# Fitting a minibinder to an Aestuariimicrobium oxidoreductase

The surface covered on this target, an oxidoreductase from Aestuariimicrobium, combines a helix bearing nonpolar and charged side chains with a long, proline-rich loop. A helical minibinder of 74 residues lies across both and reaches a neighbouring helix.

Target sequence: MHREPTILEAAGGPEAVLRLARAWHERVMADEVVSHAFSHGFRADHTERLAAYLTEAWGGPTEFSDHLGSHSEVVSLHSGEGEHVEMDRRGEACFAEALVDAGIPAEVQPVLRDYWHWATVLMAGHPTGHDPSSNEPLPHWGWDGLQPTSAR

Starting binder: SYEEELREEMRKYAEEIKRENPELYERMKELAKEVIRNGYSLASISELYNAIKEFYRDPRIAIDLLQYLIQLFQ

Predicted starting complex, target first:
């Protein structure tokens, strides 16, 4: 079989994504500005939840949506906080550095940075009061960006 | 500042679409208003994103322009 790898496969699969989530957590907690988003603490399992979310978003198993939460809940948690431009920009820098820390192959890093930027824009733009029960599917990302919503 | 530079760059991209494909520009404008009306639903965001990509295929440009257009027309 000679199909192109998914961005998940190119990143190194779920194990690589877990390393990435750990590296991101370390970078975020070390940043004076971004760490304020977590001044009330992280969930004990936040790294594992983030890894599951990214794995699903990038073409992997649907563990997050099946067992951990929903996209609408994630959006609701970030909605209505207002503009956090410096925090978002620093968070994107943390993510870019975490890609390097985790050893993510260079050829896939740009498309993953594009994803993180898109996710940041999506979260920052949602109005106050987003309904976490809206049951929207978790968005999927590929080499060409956002995948069609009707894709499996 | 970075924000001001980005906004000016996105303005230039939007103006190029308006000049080169005014019908697409008008459709993007209406889709941006639909995003706002539909509470940033994934479906409405996807439609705007795909419309922008008809002109700028680079995901990074399309994402930044999407945000710019939503802010411009809210």
């Amino acid at each position: 079989m000679h199909r192109e790898p998914t961005i998940l496969e190119a990143a190194g699969g779920p194990e690589a994504v877990l390393r990435l989530a750990r590296a991101w957590h370390e970078r975020v907690m070390a940043d004076e500005v971004v760490s304020h988003a977590f001044s009330h603490g992280f969930r004990a399992d936040h790294t594992e939840r983030l890894a599951a979310y990214l794995t699903e978003a990038w073409g992997g198993p649907t563990e997050f949506s099946d067992h951990l939460g929903s996209h609408s809940e994630v959006v609701s948690l970030h909605s209505g906080e207002g503009e956090h431009v410096e925090m978002d920009r620093r968070g994107e820098a943390c993510f870019a550095e975490a890609l390097v820390d985790a050893g993510i192959p260079a050829e896939v890093q740009p498309v993953l940075r594009d994803y993180w930027h898109w996710a940041t824009v999506l979260m920052a733009g949602h109005p106050t009061g987003h309904d976490p029960s809206s049951n929207e599917p978790l968005p999927h990302w590929g080499w060409d960006g956002l995948q069609p919503t009707s894709a499996r | 500042s970075y924000e001001e530079e980005l906004r000016e760059e996105m303005r230039k991209y939007a103006e190029e679409i308006k000049r080169e494909n005014p019908e697409l520009y008008e459709r993007m404008k209406e889709l941006a208003k639909e995003v706002i009306r539909n509470g940033y639903s994934l479906a409405s965001i996807s439609e705007l994103y795909n419309a922008i990509k008809e002109f700028y295929r680079d995901p990074r440009i399309a994402i930044d322009l999407l945000q710019y257009l939503i802010q411009l027309f809210q």

Every structure and outcome here comes from computational prediction, with nothing measured in an assay. Each variant is compared with the parent, the best design so far. Substitutions are always in the binder, and the partners they touch belong to the target.

## 1. Glu3→Asp

Problem: Glu3, in the first helix, rests against target Val85. What does the shortening Glu3→Asp do?

Solution: Predicted affinity holds steady, and the parent stays. Asp3 still reaches Val85, so the extra length seems unnecessary.

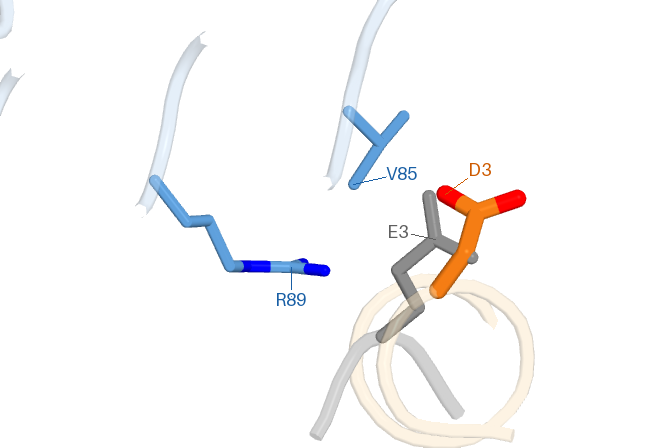
Glu3→Asp beside target Val85 and Arg89, with the old side chain gray, the new one orange and target residues blue. Throughout, dashed lines are the polar contacts of just the one model drawn; the text follows the consensus of the predictions, so the two can differ.

## 2. Tyr40→Gly, Ser41→Asp, Lys53→Arg

Problem: In a binder loop, Tyr40 covers target Gly125, His126 and Pro127, while Ser41 grazes Glu136. Lys53, in helix 3, hydrogen-bonds to the Asp144 backbone. How do these substitutions fare together?

Solution: The variant ranks about level and is set aside. Arg53 keeps the hydrogen bond. The tyrosine's packing disappears, Asp41 nears like-charged Glu136, and binder Arg60 loses its salt bridge to Asp114, all at little apparent cost.

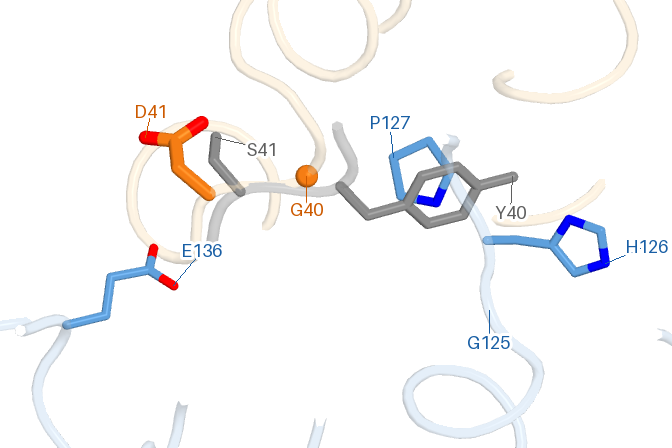
Tyr40→Gly and Ser41→Asp with target Gly125, His126, Pro127 and Glu136.

## 3. Glu3→Asp, Ser41→Asp, Gln67→Glu

Problem: Glu3 meets target Val85, Ser41 skims Glu136, and Gln67 in helix 4 leans on Val121. Does a more acidic binder help?

Solution: It is predicted to bind about as well, so the parent remains. Both valine contacts survive, perhaps explaining the tolerance, although Asp41 faces Glu136 and binder Leu42 leaves Trp118.

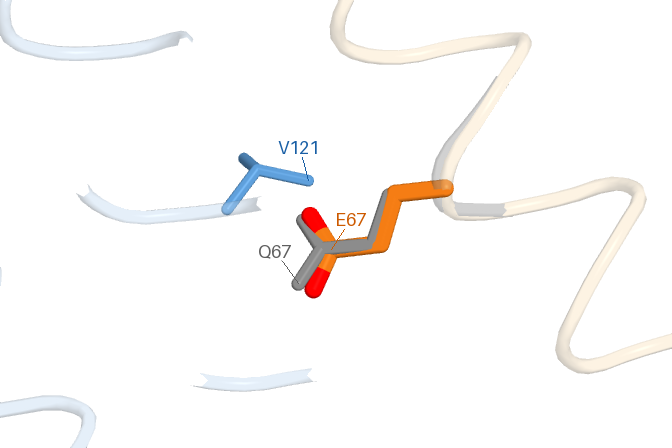
Gln67→Glu beside target Val121.

## 4. Tyr40→Gly

Problem: Besides covering the target loop, Tyr40 hydrogen-bonds to the Gly125 backbone. What happens with Tyr40→Gly alone?

Solution: The ranking hardly moves, and tyrosine stays. The Gly40 backbone bonds to target His126, while binder Arg60 gains Glu92 and His117 as partners. These may offset losing the ring and Leu42's contact with Trp118.

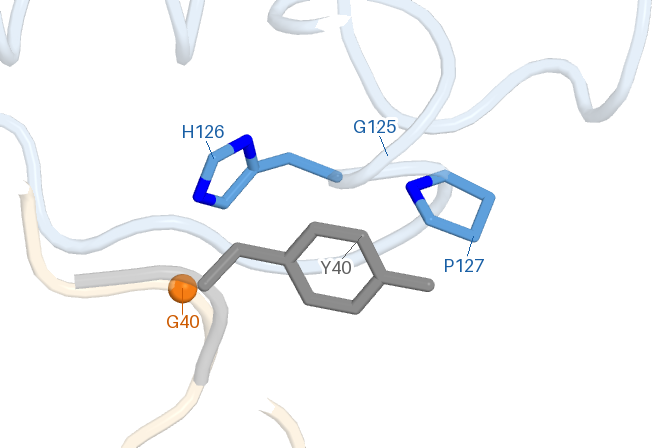
Tyr40→Gly with target Gly125, His126 and Pro127.

## 5. Asp64→Asn

Problem: Asp64, in helix 4, hydrogen-bonds to target His117. Does removing its charge matter?

Solution: Predicted affinity is essentially unchanged, and the parent stands. Asn64 keeps the bond, suggesting that a neutral polar group suffices.

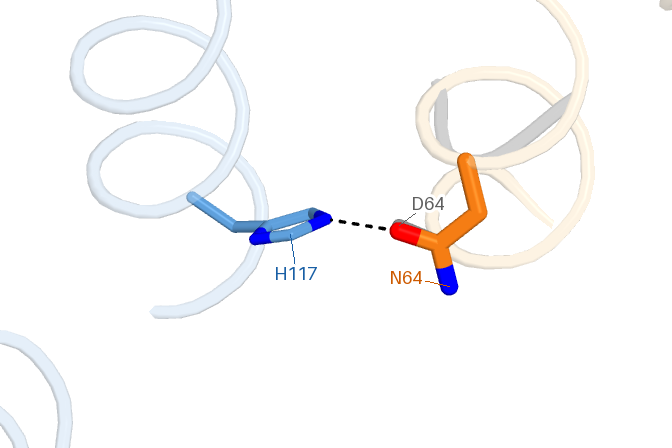
Asp64→Asn beside target His117.

## 6. Leu42→His, Arg60→Met

Problem: Leu42, in helix 3, nestles among target Trp118, Glu136, Pro139, Leu146 and Thr149. Arg60, in helix 4, forms a salt bridge with Asp114. What follows from replacing both?

Solution: The variant is predicted to bind worse and is dropped. Its placement is too uncertain to read contacts from. Polar histidine may suit leucine's largely nonpolar surroundings poorly, but the two substitutions cannot be separated.

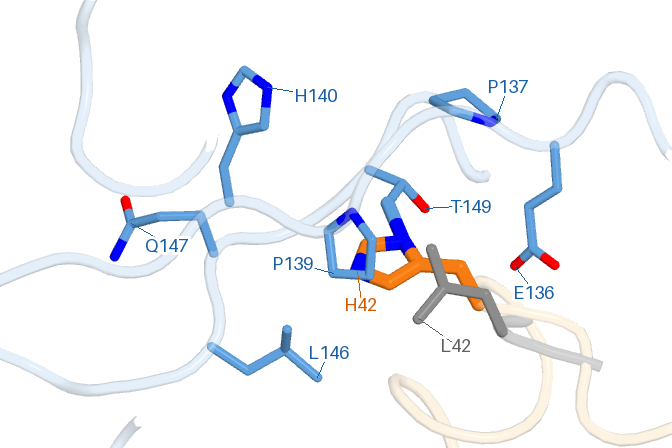
Leu42→His with target residues including Glu136, Pro139, Leu146 and Thr149.

## 7. Ile45→Val, Gln67→His

Problem: Ile45, in helix 3, only brushes target Trp118 and Leu122, and Gln67 lies against Val121. How does the design respond to valine and histidine here?

Solution: It ranks higher and becomes the parent. Both new residues keep the old partners, and binder Leu42 loses contact with Trp118, so the contacts do not explain the gain.

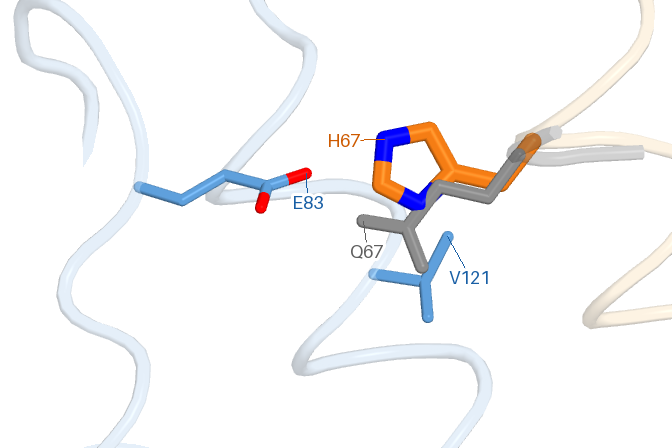
Gln67→His with target Glu83 and Val121.

## 8. Ile63→Thr

Problem: Ile63, in helix 4, presses against target Asp114, His117, Trp118, Val121 and Trp141. What does a smaller, more polar residue do here?

Solution: Predicted affinity increases greatly, and Ile63→Thr is carried forward. Thr63 retains His117, Trp118 and Val121. Binder Tyr49 now meets Trp141 and bonds to the Leu146 backbone, and Val45 settles against Leu122, although Leu42 leaves Leu146. Less bulk at position 63 may let helix 3 seat more closely.

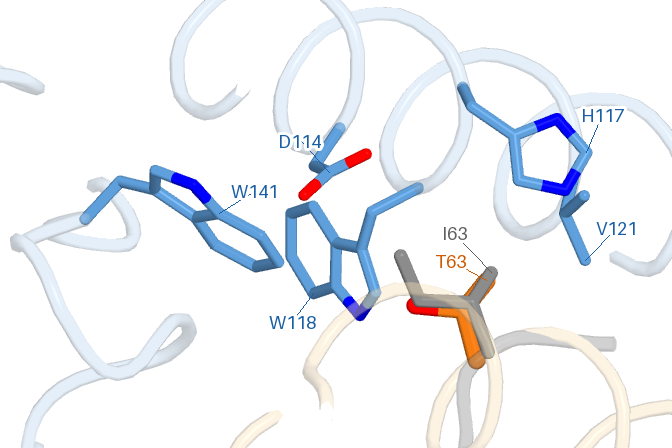
Ile63→Thr among target Asp114, His117, Trp118, Val121 and Trp141.

## 9. Gly39→Arg, Asn50→Gln, His67→Arg

Problem: Loop residue Gly39 lightly touches target His126 and Pro127, Asn50 in helix 3 grazes Leu146, and His67 rests on Val121. What do longer side chains bring?

Solution: This variant is expected to be a stronger binder and is the new parent. Arg39 lies against Pro127, bonds to the Thr128 backbone and uses its own backbone to bond to His126. Gln50 bonds to the Leu146 backbone and meets Pro148, while Arg67 keeps Val121. The added hydrogen bonds plausibly help, though no single substitution can take the credit.

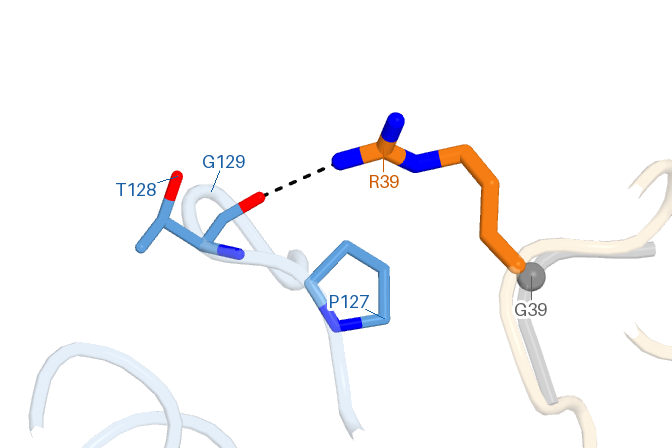
Gly39→Arg with target Pro127, Thr128 and Gly129.

## 10. Tyr40→Phe, Tyr49→His

Problem: Tyr40 spans target Gly125 to Pro127, and Tyr49 in helix 3 sits against Trp118, Trp141, Gly145 and Leu146. How do different rings fare?

Solution: Predicted affinity decreases sharply, so both tyrosines stay. Phe40 loses Pro127, His49 keeps only Leu146, and binder Arg39 and Gln50 lose Thr128 and Pro148 respectively. Since position 40 tolerates glycine in variant 4, a polar histidine in the nonpolar patch is the likelier cause, though it is not tested alone.

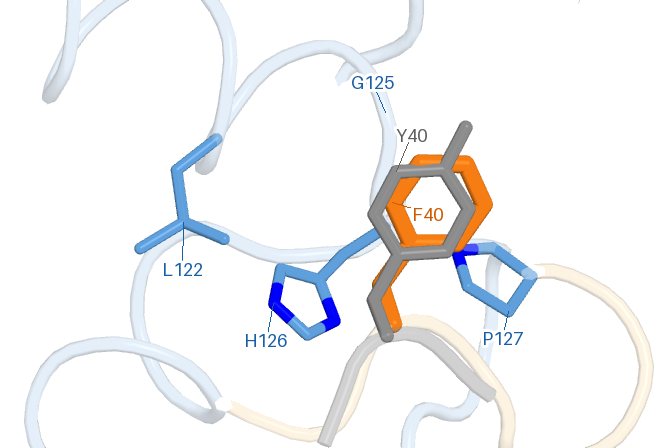
Tyr40→Phe with target Leu122, Gly125, His126 and Pro127.

## 11. Ser41→Lys, Leu42→Met

Problem: Ser41 skims target Glu136, and Leu42 contacts Trp118, Pro137, Pro139 and Thr149. Do a positive charge and a flexible nonpolar chain change things?

Solution: The variant ranks alongside the parent, which is kept. Lys41 forms no salt bridge. Met42 retains Trp118, Pro139 and a backbone bond to Glu136 and reaches target His71, apparently an adequate stand-in.

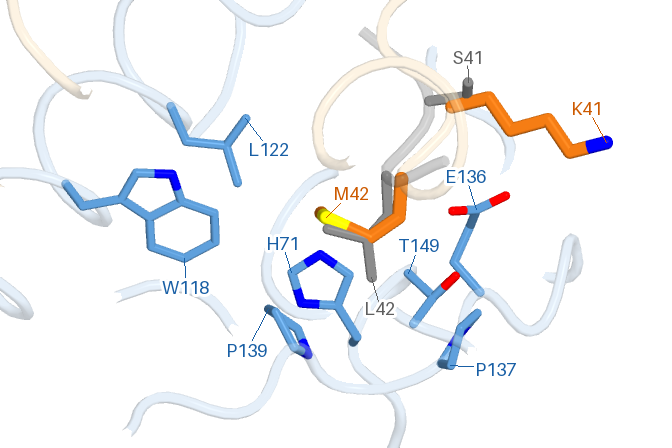
Leu42→Met and Ser41→Lys with target residues including His71, Trp118, Glu136 and Pro139.

## 12. Tyr49→Val, Pro59→Asp, Gln71→Lys

Problem: Tyr49 occupies the target's tryptophan patch. In helix 4, Pro59 touches Asp114, Asp144 and Gly145, while Gln71 has no lasting partner. What is the net effect of replacing them?

Solution: Predicted binding is similar, and the parent continues. Val49 merely brushes Leu146. Asp59 approaches like-charged Asp114 but meets Trp141 and bonds to the Gly145 backbone, and Lys71 forms a salt bridge with Glu83. These gains may balance the lost ring.

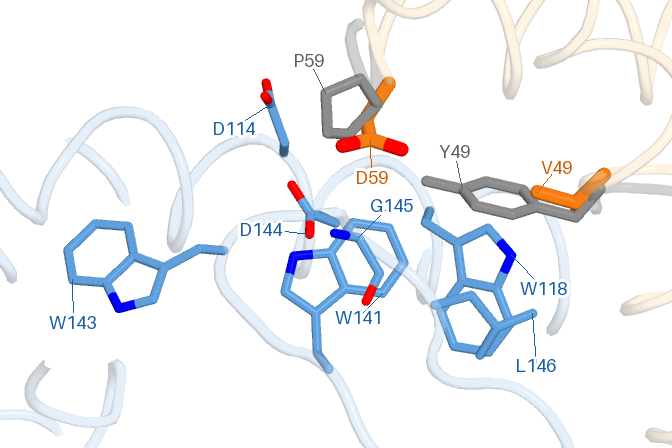
Pro59→Asp and Tyr49→Val with target residues including Asp114, Trp118, Trp141, Gly145 and Leu146.

## 13. Leu42→Phe

Problem: Leu42 lies between target Trp118 and the proline-rich loop. What does a larger, aromatic side chain do?

Solution: The ranking is much the same, so leucine stays. Phe42 trades Trp118 for Leu146 and keeps the other partners, seemingly an even exchange of nonpolar surface.

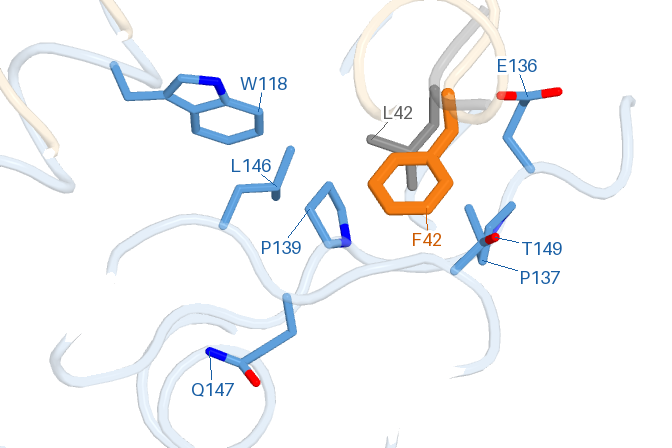
Leu42→Phe with target residues including Trp118, Pro137, Pro139 and Leu146.

## 14. Tyr2→Glu

Problem: Tyr2, in the first helix, leans on target Arg89. Does offering an opposite charge matter?

Solution: Predicted affinity scarcely shifts, and the substitution is not kept. Glu2 forms a salt bridge with Arg89, perhaps worth no more than the packing it replaces.

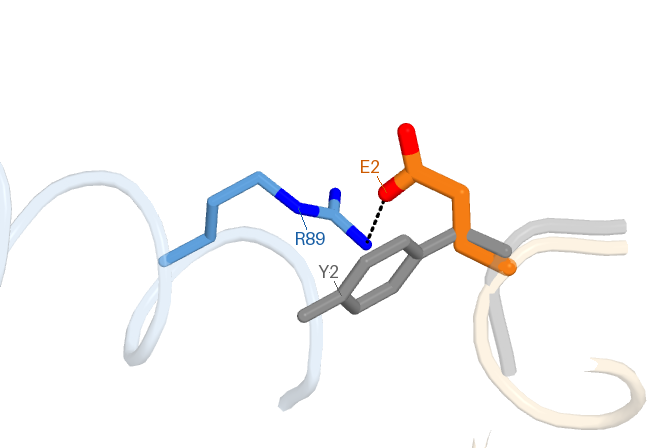
Tyr2→Glu beside target Arg89.

## 15. Tyr2→Phe

Problem: What if Tyr2, against target Arg89, loses only its hydroxyl?

Solution: The variant is expected to be a comparable binder, leaving the parent in place. Phe2 makes no consistent target contact, suggesting that this position contributes little.

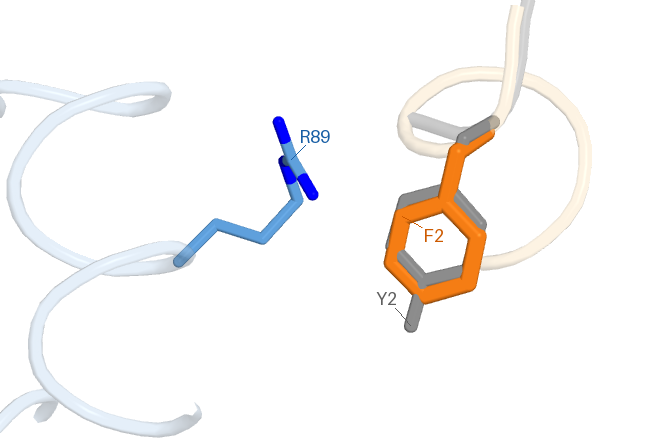
Tyr2→Phe with target Arg89.

## 16. Leu42→Phe, Tyr49→Phe

Problem: Leu42 and Tyr49 both touch target Trp118 and the long loop. How does phenylalanine fare at both positions?

Solution: The pair ranks about even with the parent and is not adopted. Phe42 again swaps Trp118 for Leu146. Phe49 preserves all the tyrosine's packing, so the hydroxyl appears dispensable.

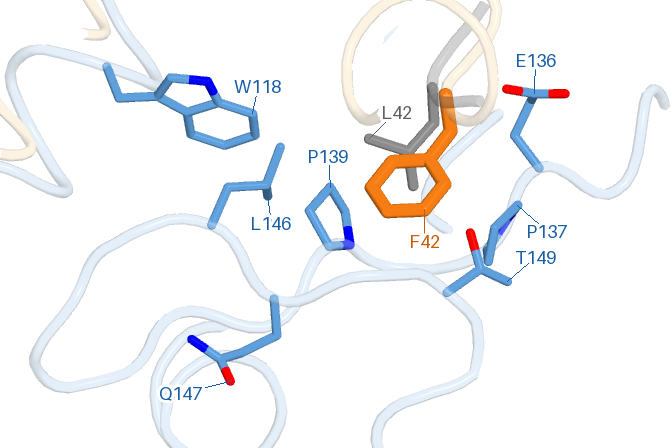
Leu42→Phe with target residues including Trp118, Glu136, Pro139 and Leu146.

## What this target wants

The best design is variant 9, which ranks far higher than the start and has a confidently predicted interface. It carries Gly39→Arg, Ile45→Val, Asn50→Gln, Ile63→Thr and Gln67→Arg.

Final binder: SYEEELREEMRKYAEEIKRENPELYERMKELAKEVIRNRYSLASVSELYQAIKEFYRDPRIATDLLRYLIQLFQ

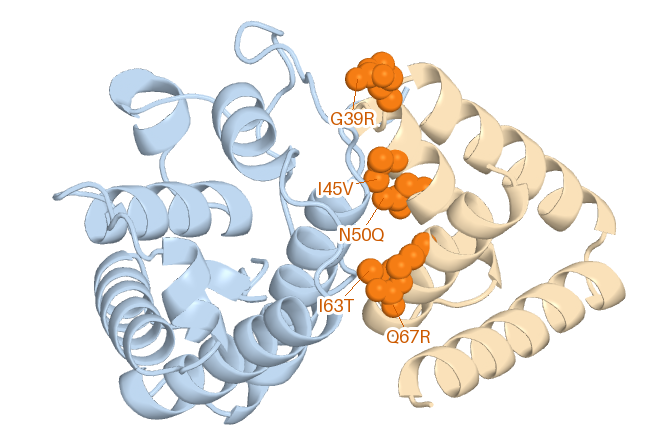
The final complex, with the target pale blue, the binder pale orange and side chains that differ from the start as orange spheres.

The predictions favor a compact residue at binder position 63, facing target His117, Trp118 and Val121. Threonine there gives the only gain traced to a single substitution. Nearby, they favor nonpolar packing: leucine, methionine or phenylalanine at 42, and tyrosine or phenylalanine at 49. Valine at 49 is tolerated alongside substitutions that add contacts.

They also favor long polar side chains that reach the target's loop backbone, as binder Arg39 and Gln50 do. Evidence for these, and for Val45 and Arg67, comes only from combined substitutions. Binder positions 2, 3, 41 and 64 tolerate the changes tried, and a new salt bridge alone brings no predicted gain.

The combinations to avoid are Leu42→His with Arg60→Met and, especially, Tyr40→Phe with Tyr49→His. Both put histidine where a larger nonpolar surface on the target meets the binder, which suggests keeping positions 42 and 49 hydrophobic.